# A nanobody interface with a Bacillaceae DUF4440 protein

A tryptophan on one strand of the target, a DUF4440 domain-containing protein from Bacillaceae, marks the site examined here. It belongs to a nonpolar patch beside the N-terminal helix, which carries both greasy and charged side chains.

Target sequence: MDTDFAVLQNTFKKLEECLLQPEIRKSAEELDQLLADDFLEITSTGKRKDKRDCMDGLDIPEMKLSHFSIRILGEGIVQTIYTIQIFERKTLRSSIWRFDGLRWQMIFHQGTVAE

Starting nanobody sequence: DVQLVESGGGLVQAGGSLRLSCAASGFTLRFYIMYWGRQAPGKGREWVSDISPVGSITYYASSVKGRFTISRDNAKNTLYLQMNNLKPEDTALYYCVKLNVPKPGVVGSVWGQGTQVTVSS

Folding the sequences together gives this model.
Amino acid sequence: MDTDFAVLQNTFKKLEECLLQPEIRKSAEELDQLLADDFLEITSTGKRKDKRDCMDGLDIPEMKLSHFSIRILGEGIVQTIYTIQIFERKTLRSSIWRFDGLRWQMIFHQGTVAE
Amino acid sequence: DVQLVESGGGLVQAGGSLRLSCAASGFTLRFYIMYWGRQAPGKGREWVSDISPVGSITYYASSVKGRFTISRDNAKNTLYLQMNNLKPEDTALYYCVKLNVPKPGVVGSVWGQGTQVTVSS
């Protein structure tokens, strides 16, 4: 096993899990650190949201993350791919993270309802 | 230049405690997940613990869970590892670790020089 790649994958899994924490999702300060100013989300119900839409806080149910993987798309560009389970509903998720010379921030997130 | 300087190691009897520090320079700690790793004599390097950028999410290897606590002080650009109830098998050179910015096909990390922890029985 490539320990550096496995650690990198765990790094992004933790960044995604931060955004699932209720305390983080209710904190504008924490969201500002994790979301880029040009952040765009396409929700699993087909709505577009930007960083401003998220900065008022989000109230979400408990979510289980599984089947987590990453792809390195370019220098400082990482795509995450995973599944979120909420009771019987399953969604497939993908995010794109960008390193800007100082920090990693999410620039894109999309959810898709799975059967 | 990225530099990681560990301190706080030493000789301690089993059951004792130590607190390790890692002073970081050349980058802003608060934007990174940070890691503690260790290398026991004659063994490969082992990942011990990690902590999210703001400190809200932590991970511990099963061998240290419940005994070690990772923390960070982003204002001081410093990472910590509190080690309690130390055991002889915790004897190792301890490192703080930062991952490099990845490229397709290229993933790497920066390790400090390490601080020695020796636990006598």

All structures and binding effects are computed, not measured. Numbering runs sequentially along each chain, without an antibody scheme. Each step mutates the running best, initially the starting nanobody, and only improvements are carried forward.

## CDR3 and CDR1 along the helix and nearby loops

S to H at position 109 is a probable impairment of binding. The binder's S109, in CDR3, hydrogen bonds to target D4, whereas the histidine variant cannot be placed reliably. A small hydroxyl may suit this aspartate better than a ring does.

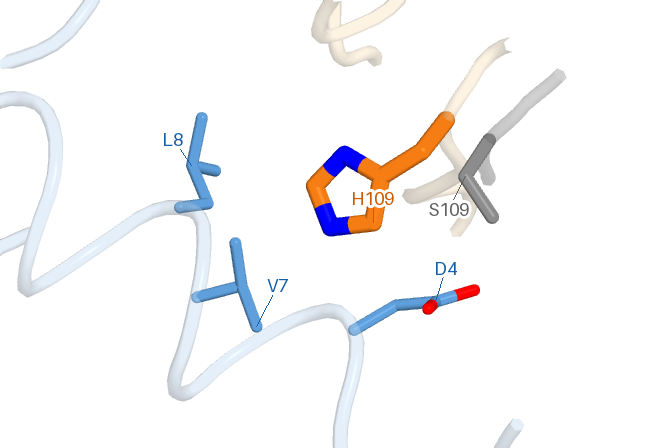
S to H at position 109, with the old side chain gray, the new one orange, and target D4, V7 and L8 blue. The close-ups each come from a single predicted structure, whose polar contacts are dashed; only those that persist from model to model count as bonds in the text.

Checked in silico, I to H at position 33 with V to H at position 107 looks like a downgrade. Binder I33 rests against target T11, K14 and L15, and binder V107 against target D4, F5 and L8. The histidines retain only T11 and F5, respectively. Reduced nonpolar coverage of the helix is a plausible cause, though neither mutation can be blamed alone.

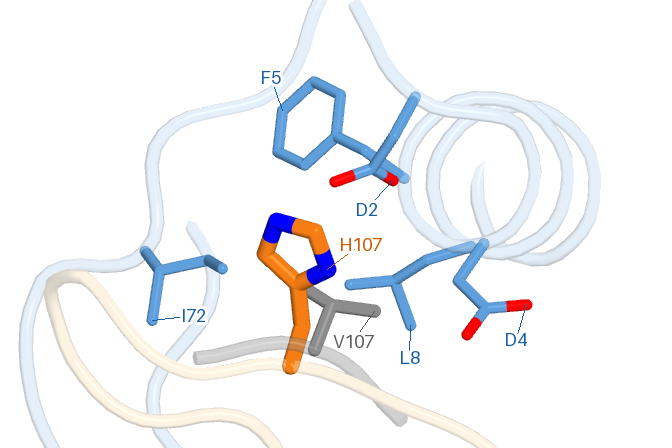
V to H at position 107, with target D2, D4, F5, L8 and I72.

Under K to R at position 103, predicted binding is essentially unaffected. Both CDR3 side chains lie against target E75, suggesting that one long, positive residue can replace the other. The running best keeps lysine.

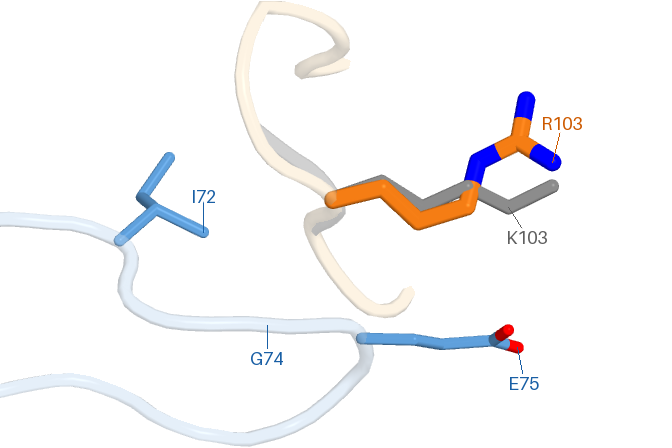
K to R at position 103, with target I72, G74 and E75.

R to T at position 30 is a probable wash. The CDR1 arginine sits near the target's like-charged R103, while threonine makes no lasting contact. Removing that apparent repulsion brings no evident gain, and arginine stays.

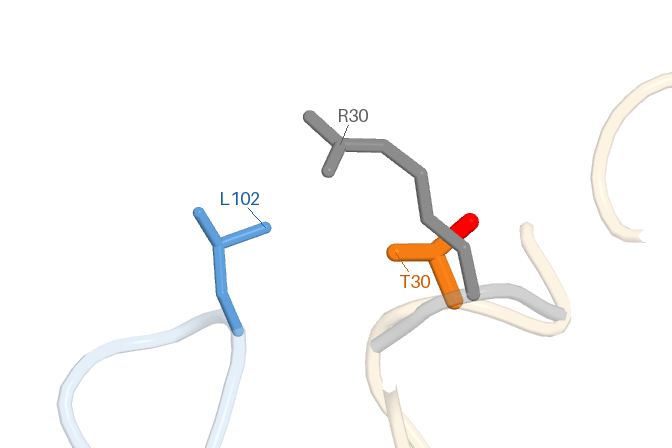
R to T at position 30 near target L102, with the old binder superposed on the new pose.

## CDR2 at the helix, CDR3 at the strands

In silico, I to E at position 57 with T to G at position 58 looks like a large downgrade. In CDR2, I57 covers target K14, E17 and C18, while its neighbour T58 only grazes K14. The variant has no dependable placement. Glutamate may be repelled by target E17, and glycine may loosen the backbone, but their effects cannot be separated.

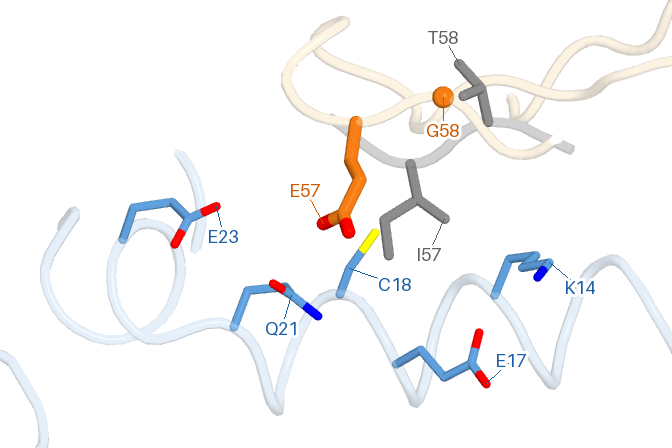
I to E at position 57 and T to G at position 58, with target K14, E17, C18, Q21 and E23.

Under K to H at position 103, predicted binding is far worse. Lysine lies along target E75, but with histidine the complex becomes uncertain. Since arginine is tolerated, this position may need the reach or positive charge that a shorter, mostly neutral histidine lacks.

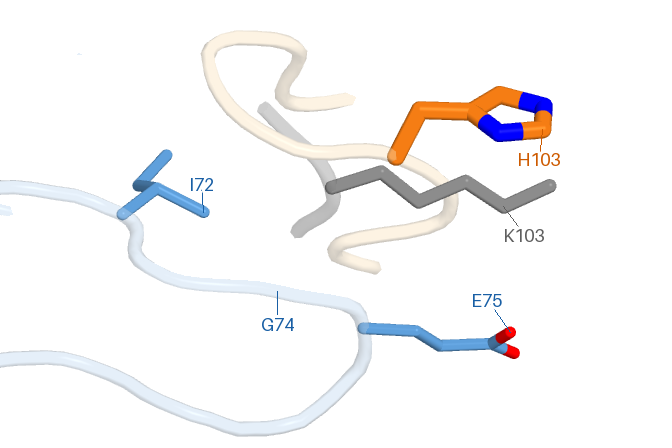
K to H at position 103, with target I72, G74 and E75.

D to Q at position 50 is expected to make little difference. The CDR2 aspartate forms a hydrogen bond with target N10 and a salt bridge with target K14, whereas glutamine merely brushes the helix. A new hydrogen bond from binder S56 to target E30 may compensate, or the original bonds may contribute little. Aspartate is retained.

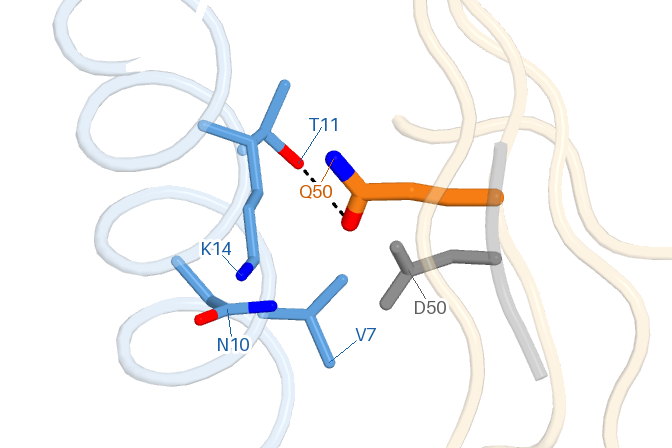
D to Q at position 50, with target V7, N10, T11 and K14.

Modelled on the target, V to R at position 107 looks like a severe downgrade. Valine meets target D4, F5 and L8, and the arginine variant finds no convincing arrangement. Despite the nearby aspartate, this largely nonpolar surface probably accommodates a long, charged side chain poorly.

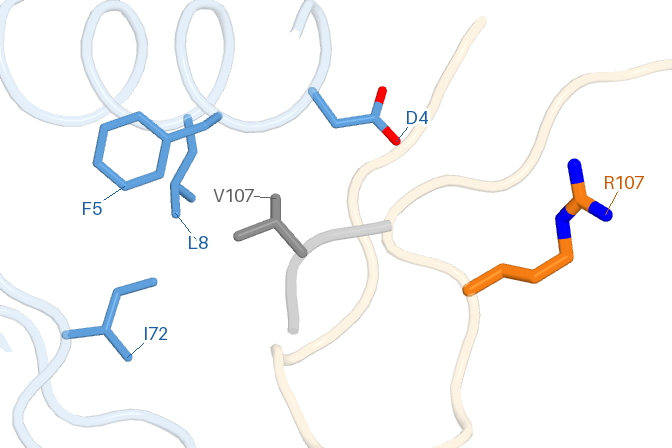
V to R at position 107, superposed on the earlier pose, with target D4, F5, L8 and I72.

Under P to R at position 104, computed binding is much worse. The binder's proline sits against target I72 and G74, while the variant's position is too uncertain to assign contacts. Proline restricts backbone rotation, so it may both shape CDR3 and supply a compact nonpolar surface.

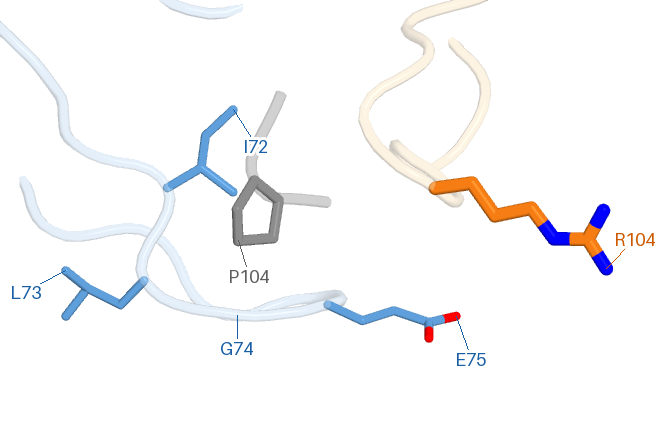
P to R at position 104, superposed on the earlier pose, with target I72, L73, G74 and E75.

## The two ends of the helix

F to Y at position 31 with V to I at position 107 is a probable improvement, and the pair enters the running best. In CDR1, tyrosine keeps phenylalanine's contact with target L102 but loses target R103. Isoleucine retains target D4 and F5 and reaches I72 in place of L8. The whole binder shifts: its Y35 hydrogen bonds to target D4 instead of T11, and its D50 gives up the salt bridge to target K14. A larger aliphatic residue may fit better, but neither mutation is tested alone.

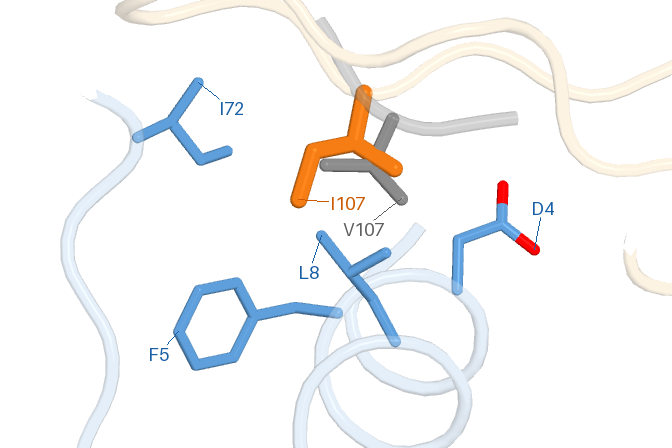
V to I at position 107, with target D4, F5, L8 and I72.

Checked computationally, G to R at position 55 looks like an upgrade and is carried forward. Glycine makes no persistent contact, whereas arginine lies against target C18 and forms a salt bridge with target E30. Binder V54 also gains contact with target L15. The long, positive side chain seems to extend CDR2 to an acidic partner.

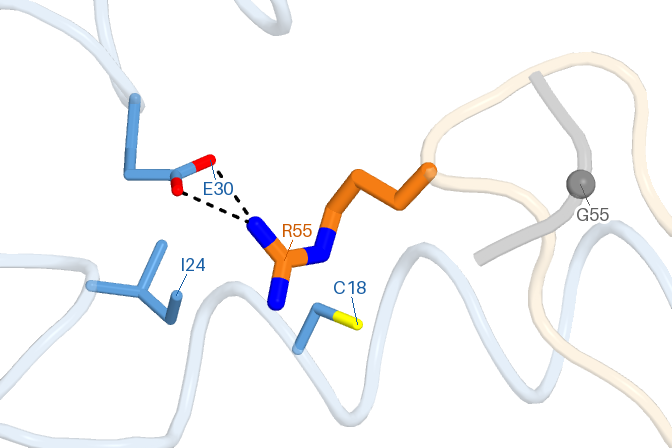
G to R at position 55, with target C18, I24 and E30 and the old binder superposed on the new pose.

Under S to F at position 109, predicted binding is far worse. Phenylalanine touches target D4 and V7, but the hydrogen bonds to D4 from binder S109 and Y35 both disappear. Together with the histidine result, this suggests a need for a small hydrogen bond donor.

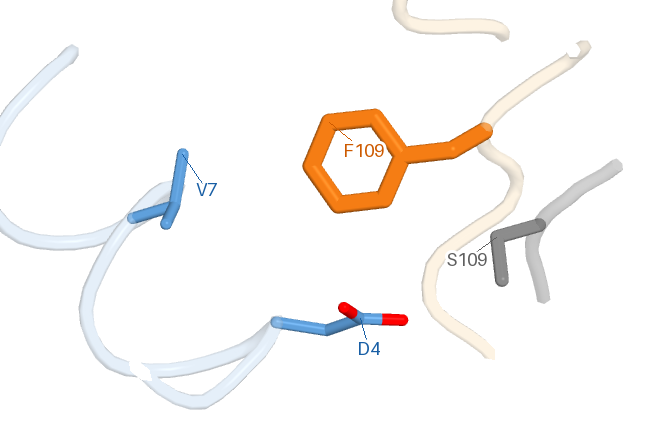
S to F at position 109, with target D4 and V7.

S to D at position 52 is a probable wash, so serine stays. This CDR2 residue scarcely reaches target T11, and aspartate only skims T11 and L15, perhaps too lightly to matter.

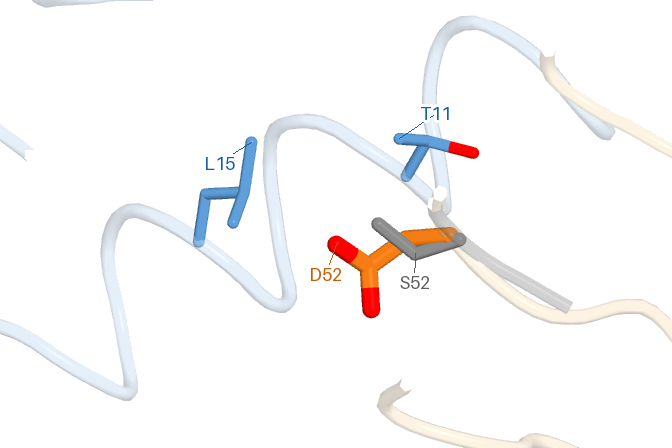
S to D at position 52, with target T11 and L15.

In silico, R to H at position 55 with I to H at position 107 looks like a downgrade. Binder H55 touches target L34 but loses C18 and the E30 salt bridge. Binder H107 keeps target F5 and hydrogen bonds to D2, but loses D4, L8 and I72, all touched by isoleucine in the running best. Either set of losses could be responsible.

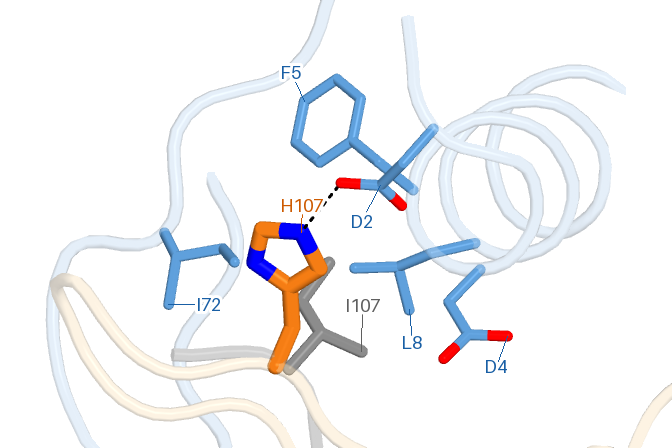
I to H at position 107, with target D2, D4, F5, L8 and I72.

## The margins of the interface

Under Y to L at position 31 with S to E at position 109, predicted binding is much worse. Binder Y31 contacts target L102 and binder S109 bonds to target D4, but the variant has no trustworthy placement. Repulsion between glutamate and D4 is plausible, although losing the aromatic ring may also matter.

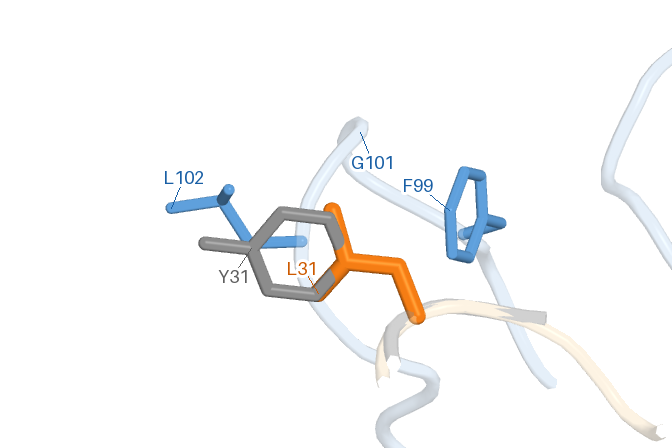
Y to L at position 31, superposed on the earlier pose, with target F99, G101 and L102.

Y to L at position 59 is a probable improvement and is kept. Both CDR2 side chains rest against target N10 and K14, so the contacts do not explain the gain.

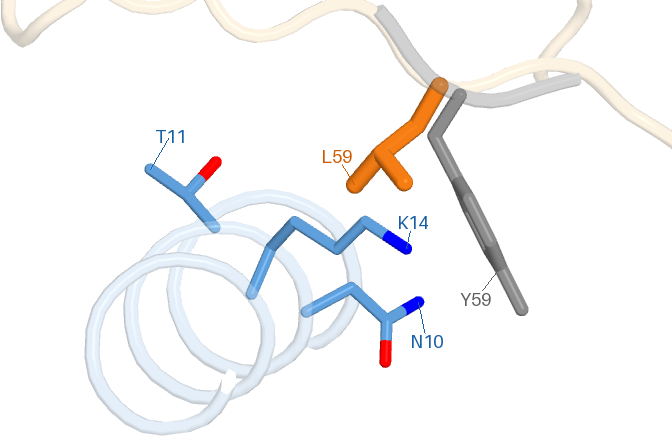
Y to L at position 59, with target N10, T11 and K14.

## The interface as a whole

The best design overall carries Y31, R55, L59 and I107. It is predicted to bind far better than the starting nanobody, with a confidently modelled interface.

Final sequence: DVQLVESGGGLVQAGGSLRLSCAASGFTLRYYIMYWGRQAPGKGREWVSDISPVRSITLYASSVKGRFTISRDNAKNTLYLQMNNLKPEDTALYYCVKLNVPKPGVIGSVWGQGTQVTVSS

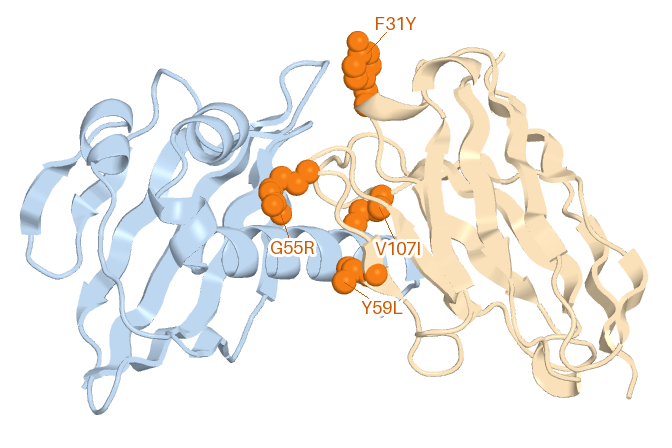
The final complex, with the target pale blue, the binder pale orange, and side chains that differ from the start as orange spheres.

The predictions favor a CDR3 that covers the nonpolar patch between helix and strands. Binder P102, never mutated here, meets target L8, I72 and the tryptophan W104, and forms a backbone hydrogen bond with target G76. Around it, the preferred binder residues are lysine or arginine at 103, proline at 104, a branched aliphatic residue at 107, and serine at 109 facing target D4.

Elsewhere on the binder, they favor arginine at 55 for target E30 and leucine at 59. Tyrosine at 31 and isoleucine at 33 and 57 are supported only by paired mutations, while positions 30, 50 and 52 tolerate the replacements tried. The changes predicted to be best avoided are histidine at 103, arginine at 104 or 107, and bulky residues at 109. On paired evidence alone, the same caution applies to histidine at 33, 55 or 107, leucine at 31, and glutamate at 57 or 109, beside the target's own acidic residues.